The target was a bacterial YgiT-type zinc finger domain-containing protein: MKCLHCRGEMARGFAPFHVDRSGCHIVLDTVPAWICGQCGEAYFEEREVDAIQDLIRSVEQNAKKLAATG

The starting binder was a nanobody: QVQLQESGGGLVQAGGSLRLSCAASGRISSSSPMGWYRQAPGKEREFVATIKGDGSTNYADSVKGRFTISRDNAKNTVYLQMNSLKPEDTAVYYCAADNRIYIDDDDEVPIRILYWGQGTQVTVSS

Structure prediction before any mutation:
């Protein structure tokens, strides 16, 4: 399947994801993604993005609970 | 968040024509490429055509000269004019677009997301 940008071949693979929030660093090493073999870009689909957003939301909620114990 | 909605598929005789449309809802940059892919039963999804923000186009060899991709940025819509259709063009046709999004307001590095439409069936009878 060819990349929309560079016409290189894309394959299912894995890419890292990270986000920094006040007080938290979230790192995922192996998120499923399309990887272009020519330009090296990683493309996530909606289901990966939705799962990442759910994870971030859960971390925020639990971080608030943890802060409240102090 | 972008949703892609295809229309215009159907049953057509060999040698006939169809025009597919794909309307994008939500915010998509005029510089983001949009395109068409297709998938026949039991086969991998294959590239058909793409149009970039600068208007440049690219086609799979199997459709060059028969298919034309175009884009209306004001309507956020991409089209695929399919002429001289052959039975081997029978497939589900998917609209695709990519976009760059920030997961968090503090993120300096956007991620790339690939959107797909639900697909529209094109059937070319002999």
């Amino acid at each position: 399947m060819k990349c929309l940008h560079c016409r290189g071949e894309m394959a299912r693979g894995f890419a890292p994801f990270h986000v920094d929030r006040s007080g938290c660093h979230i790192v995922l090493d192996t998120v499923p993604a399309w990887i272009c073999g020519q330009c090296g870009e990683a493309y996530f689909e909606e289901r990966e993005v939705d799962a990442i957003q759910d994870l971030i939301r859960s971390v925020e909620q639990n971080a608030k609970k943890l802060a409240a114990t102090g | 968040q972008v949703q892609l909605q295809e229309s215009g598929g159907g049953l057509v005789q060999a040698g006939g024509s169809l025009r597919l449309s794909c309307a994008a809802s939500g915010r998509i940059s005029s510089s983001s490429p949009m395109g068409w892919y297709r998938q026949a039963p039991g086969k991998e999804r294959e590239f058909v055509a793409t149009i970039k923000g600068d208007g440049s186009t690219n086609y799979a060899d199997s459709v060059k000269g028969r298919f034309t991709i175009s884009r209306d940025n004001a309507k956020n819509t991409v089209y695929l004019q399919m002429n001289s259709l052959k039975p081997e063009d029978t497939a589900v046709y998917y609209c695709a677009a990519d976009n760059r999004i920030y997961i968090d307001d503090d993120d300096e590095v956007p991620i790339r997301i690939l959107y797909w439409g639900q697909g529209t069936q094109v059937t070319v009878s002999s």

The site ran from the target's N-terminal loop, around L4 and H5, across strands carrying F17 to R21 and E41 to F44, to a helical stretch from E46 to E60. Numbering is sequential along each chain, with no antibody scheme. All structures and outcomes here were computed, so experiments might tell a different story. Each mutant was built on the best design so far, which we will call the parent.

We begin in CDR3, with R to N at position 112. The arginine had hydrogen-bonded to target H5 and formed a salt bridge with E41. Under this replacement, the interface was predicted to become stronger, and the mutant became the parent. Asparagine kept a backbone pairing with target F44 and hydrogen-bonded to E41 and the backbone of A42, a close fit to the strand that may have helped in this setting.

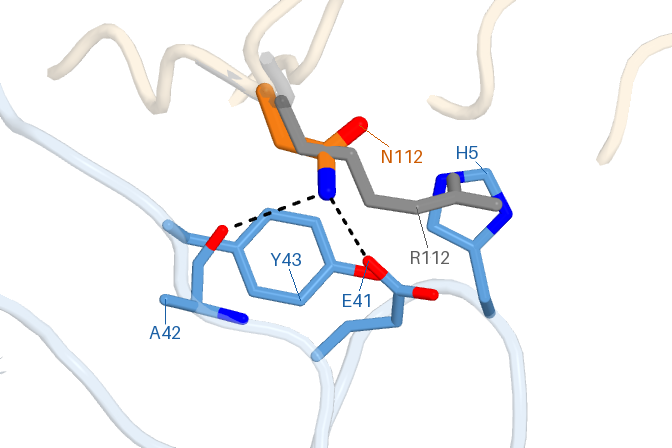
R to N at position 112 beside target H5, E41, A42 and Y43, with the old side chain gray, the new orange and the target blue. Throughout, dashed lines are the polar contacts of just the one model drawn; the text follows the consensus of the predictions, so the two can differ.

Next came T to V at position 50, N to P at 58 and D to N at 98. T50 had grazed target L4, N58 had rested on R7, and D98 had touched L4, H5 and Y43. Predicted binding weakened, so the parent stayed. V50 met target L4 and P58 kept R7, while N98 still bonded to H5 but left L4. That looser fit may have contributed.

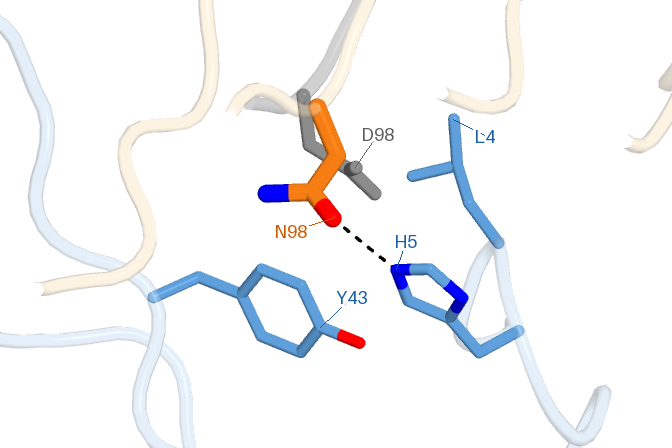
D to N at position 98, with target L4, H5 and Y43.

In CDR1, G to F at position 35 replaced a glycine that just reached target L4. The prediction classed this mutant as strongly affinity-reducing. No reliable pose emerged, perhaps because there was no room for a ring.

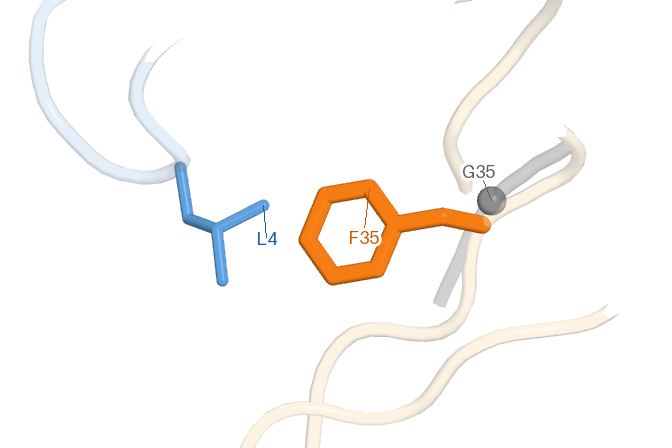
G to F at position 35, with target L4.

Another mutant combined A to F at position 97, D to H at 98 and D to Q at 106. A97 had brushed target L4, D98 had bonded to H5, and D106 had paired with R21. The binder was predicted to underperform the parent. F97 found no stable contact, H98 retained only target Y43, and Q106 lost the salt bridge. Either polar loss could have mattered.

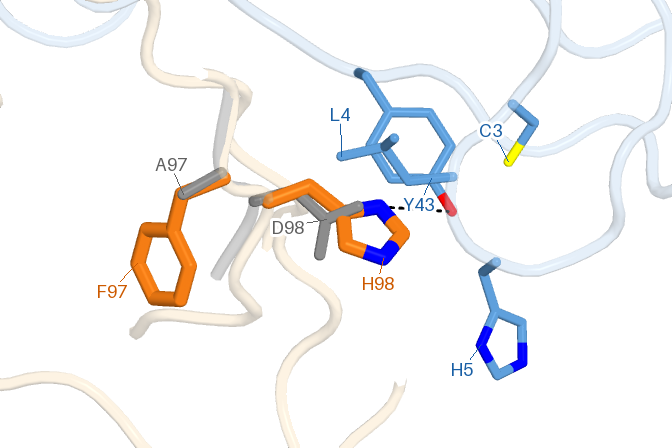
D to H at position 98 and A to F at 97, with target L4, H5 and Y43.

D to E at position 105 lengthened an acid that had paired with target R57. The modelled interface became neither stronger nor weaker, and the parent stayed. Glutamate lost the pairing and sat near the target's like-charged E60, suggesting that this salt bridge was worth little.

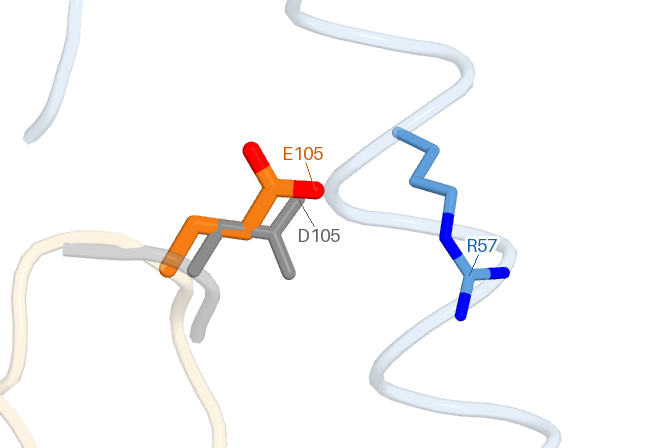
D to E at position 105, with target R57.

Then came Y to D at position 102, N to R at 112 and L to F at 114. Y102 had skimmed target Q53, N112 had bonded to E41 and A42, and L114 had leaned on W34. Computed binding weakened. D102 made no lasting contact, R112 regained its salt bridge but lost target A42, and F114 met M1, L4 and M10. The ring may have fitted poorly, though its effect was not isolated.

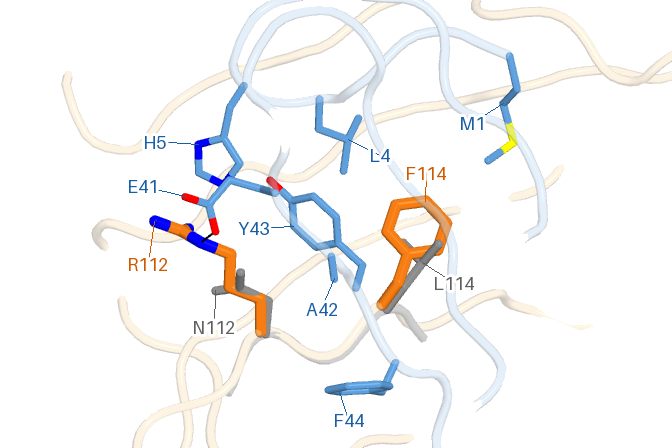
L to F at position 114 and N to R at 112, with target M1, L4, E41 and F44.

Now consider D to N at position 105, N to D at 112 and Y to G at 115. The old residues had met target R57, E41 and, faintly, E46, respectively. This mutant was predicted to be strongly affinity-reducing and had no dependable pose. Repulsion between D112 and target E41 was one plausible cause.

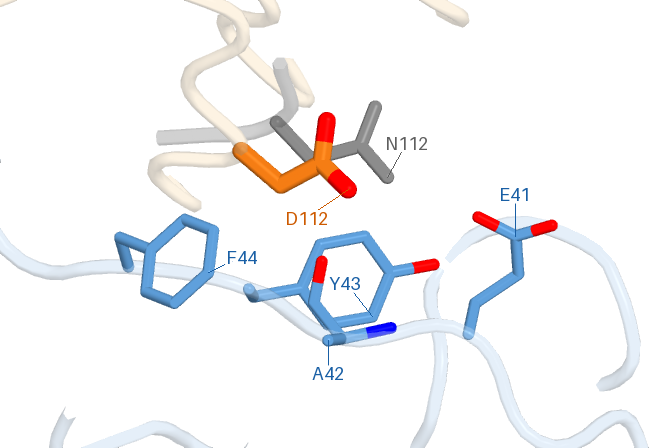
N to D at position 112, with target E41, A42, Y43 and F44.

P to R at position 33 came with D to I at 106. The proline had nestled against target L4 and H5, and the aspartate had paired with R21. The binder was predicted to fall far below the parent and could not be placed with confidence. Arginine may have crowded the target's loop, or the lost acid may have mattered.

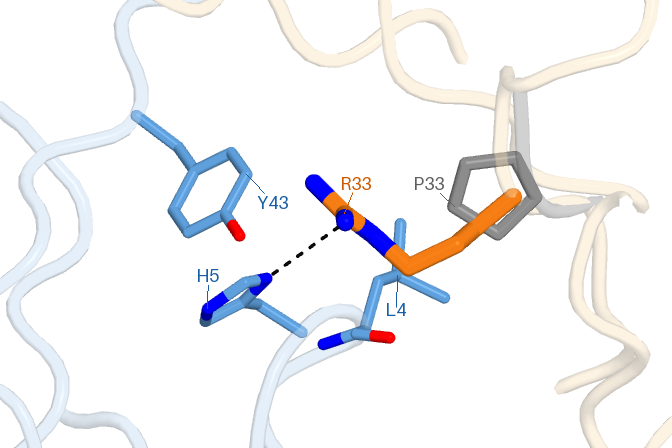
P to R at position 33, with target L4, H5 and Y43.

N to R at position 112 was next paired with I to V at 113. N112 had bonded to target E41 and A42, and I113 had touched E46 and V49. The predicted interface was about as strong as before, so the parent stayed. Arginine recovered its links to target H5 and E41, and valine touched E45 and V49, apparently an even trade.

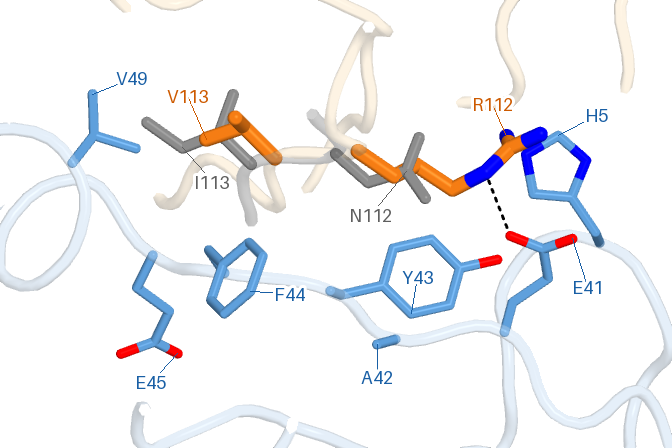
N to R at position 112 and I to V at 113, with target H5, E41, E45 and V49.

The following mutant carried P to S at position 33, T to V at 50 and I to L at 113. P33 had touched target L4 and H5, T50 had grazed L4, and I113 had met E46 and V49. Modelled binding weakened. V50 settled against target L4 and L113 added E45, but S33 lost H5. The binder's V109 and I111 also lost hydrophobic contacts, which may have outweighed the gains.

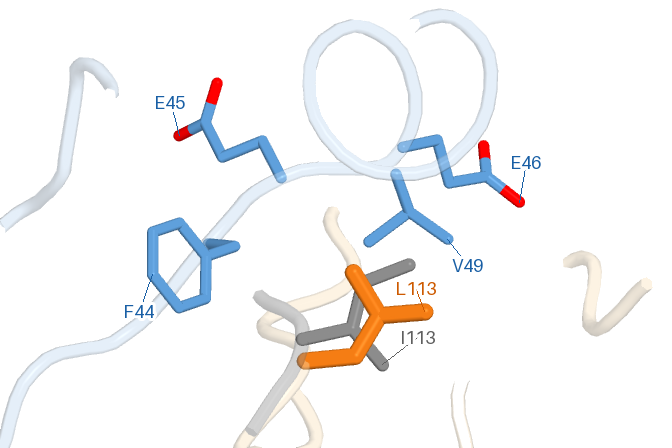
I to L at position 113, with target E45, E46 and V49.

Next were A to R at position 96, D to I at 98 and N to F at 112. A96 had scarcely reached target L4, while D98 and N112 had hydrogen-bonded to H5 and E41, respectively. The prediction was a large reduction in affinity, with no trustworthy pose. Lost hydrogen bonds and added bulk were both possible causes.

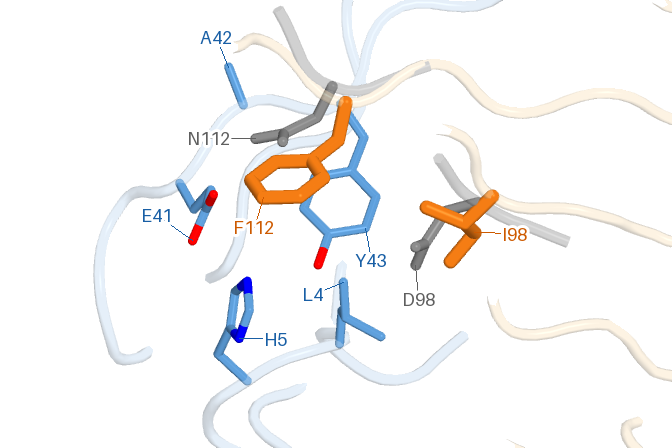
N to F at position 112 and D to I at 98, with target H5, E41 and Y43.

A to S at position 97 accompanied I to L at 113 and Y to H at 115. A97 and Y115 had lightly touched target L4 and E46, respectively, and I113 had lain against E46 and V49. The binder was expected to underperform the parent. The light contacts persisted, but both L113 and the binder's I111 lost target V49, so leucine's shape may have disturbed the local packing.

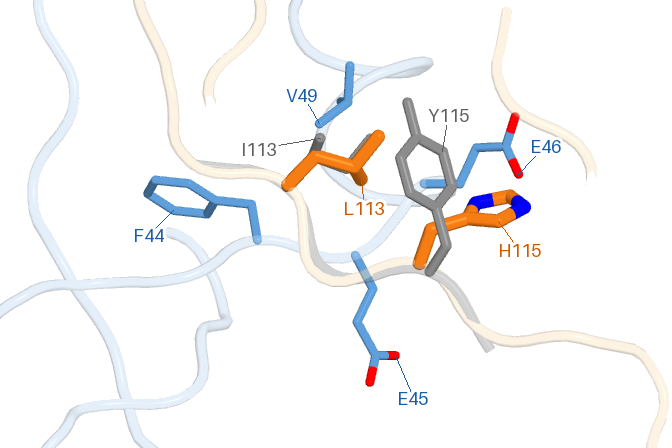
I to L at position 113 and Y to H at 115, with target E45, E46 and V49.

Then we had D to L at position 104, I to Y at 111 and N to R at 112. D104 had paired with target R21, I111 had touched F17, F44 and V49, and N112 had bonded to E41 and A42. The interface was predicted to become stronger, and all three were carried forward. L104 made a backbone hydrogen bond to target Q53, and R112 kept the F44 pairing. Y111 stayed against target F17 and F44 while hydrogen-bonding to H18. A ring with a polar tip plausibly suited that patch, though the credit belonged to the combination.

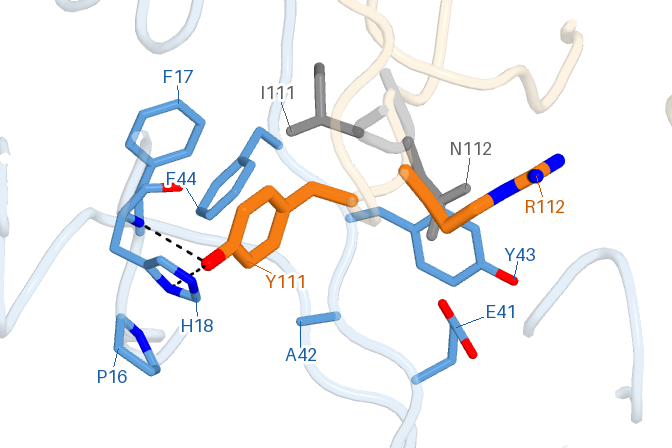
N to R at position 112 and I to Y at 111, with target F17, H18, E41 and F44.

L to H at position 114 changed a leucine that now rested on target Y43. Predicted binding weakened. Histidine kept the backbone bond to target F44 but traded Y43 for L4, and its polar ring probably suited these hydrophobic surroundings less well.

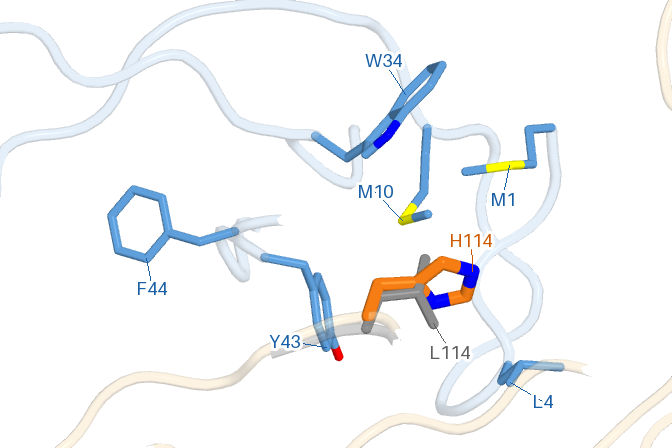
L to H at position 114, with target L4, Y43 and F44.

In CDR2, K to Q at position 52 replaced a lysine bonded to the backbone of target H5. The mutant was computed to be affinity-neutral and was not kept. Glutamine bonded to the backbone of target L4 instead, which may have compensated.

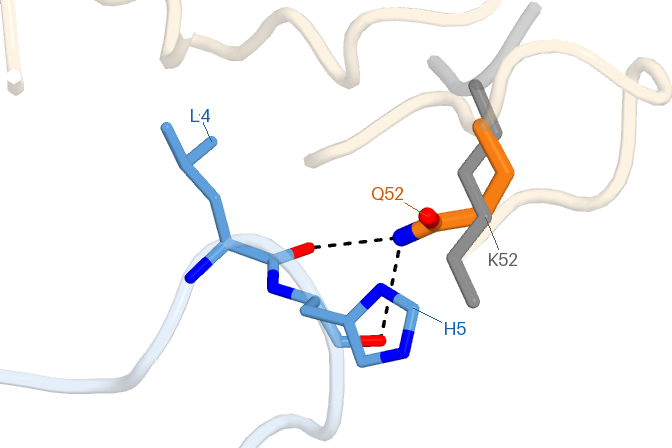
K to Q at position 52, with target L4 and H5.

L to D at position 104 came with Y to V at 111. L104 had met target Q53, and Y111 had engaged F17, H18 and F44. The binder was predicted to underperform the parent. D104 traded target Q53 for the R21 salt bridge, while valine kept both phenylalanines but lost H18. This supported a role for tyrosine's hydrogen bonds, without separating it from position 104.

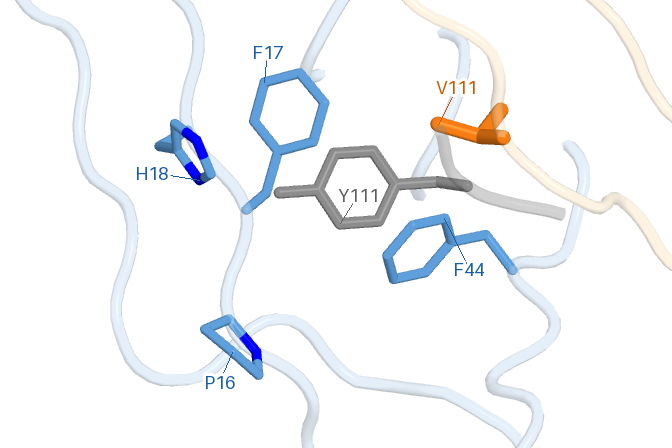
Y to V at position 111, with target F17, H18 and F44.

Another mutant had Y to K at positions 59 and 115. Y59 had brushed target R7, and Y115 had lain against E46. The modelled interface became stronger, and this became the parent. K59 remained marginal, whereas K115 formed a salt bridge with target E46. That charge match was the likelier explanation, although neither replacement was tested alone.

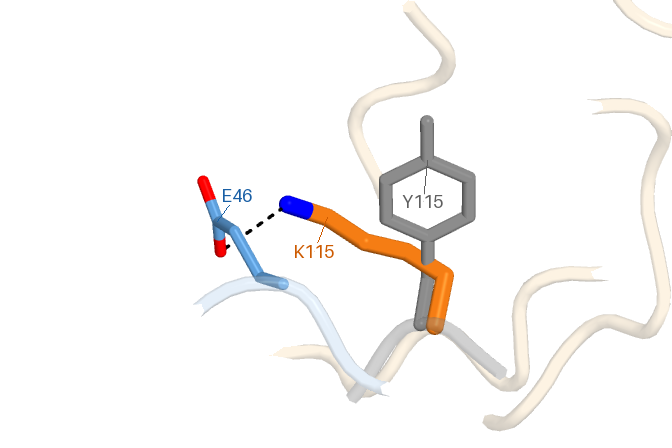
Y to K at position 115, with target E46.

L to V at position 114 shortened a residue that touched target Y43 and paired with the backbone of F44. Predicted binding weakened sharply, and the parent stayed. Valine kept both interactions, so those contacts did not explain the drop. Its shorter, differently branched side chain may have filled the space less well.

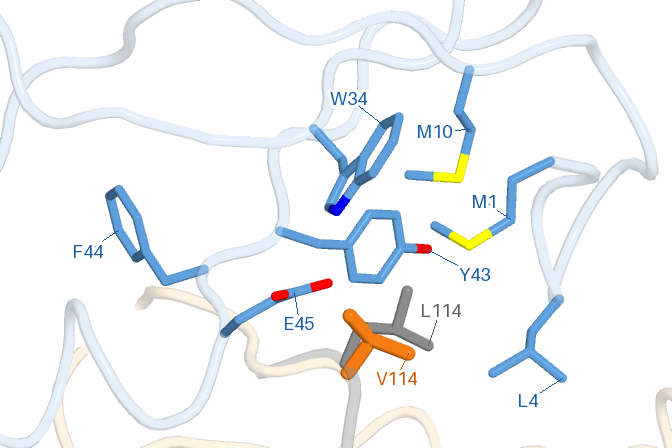
L to V at position 114, with target W34, Y43 and F44.

The best design overall therefore carried Y to K at position 59, D to L at 104, I to Y at 111 and Y to K at 115, with position 112 back at arginine. It was predicted to bind far better than the start, with moderate confidence in the interface.

Its sequence was: QVQLQESGGGLVQAGGSLRLSCAASGRISSSSPMGWYRQAPGKEREFVATIKGDGSTNKADSVKGRFTISRDNAKNTVYLQMNSLKPEDTAVYYCAADNRIYILDDDEVPYRILKWGQGTQVTVSS

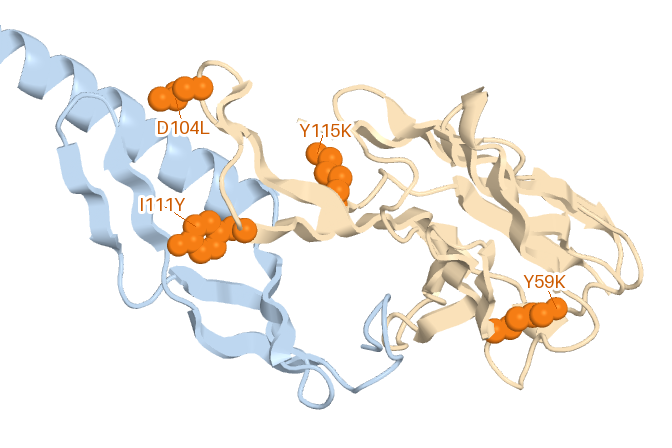
The final complex, with the target pale blue, the binder pale orange and side chains differing from the start as orange spheres.

So what did this target want? The predictions favored a CDR3 that paired with target F44 through the backbones of positions 112 and 114, with arginine or asparagine at 112 and leucine at 114. Around that core, though only tested in combinations, they favored tyrosine at 111 for target F17, F44 and H18, leucine at 104 along the helix, isoleucine or valine at 113 against V49, and a positive charge at 115 facing E46.

They also favored keeping the binder's P33, G35 and D98, while positions 52 and 105 each tolerated a polar substitute. The clearest things to avoid were a large ring at 35 and valine or histidine at 114. Mutants with aspartate or phenylalanine at 112, or leucine at 113, were also disfavored, although other replacements may have shared the blame.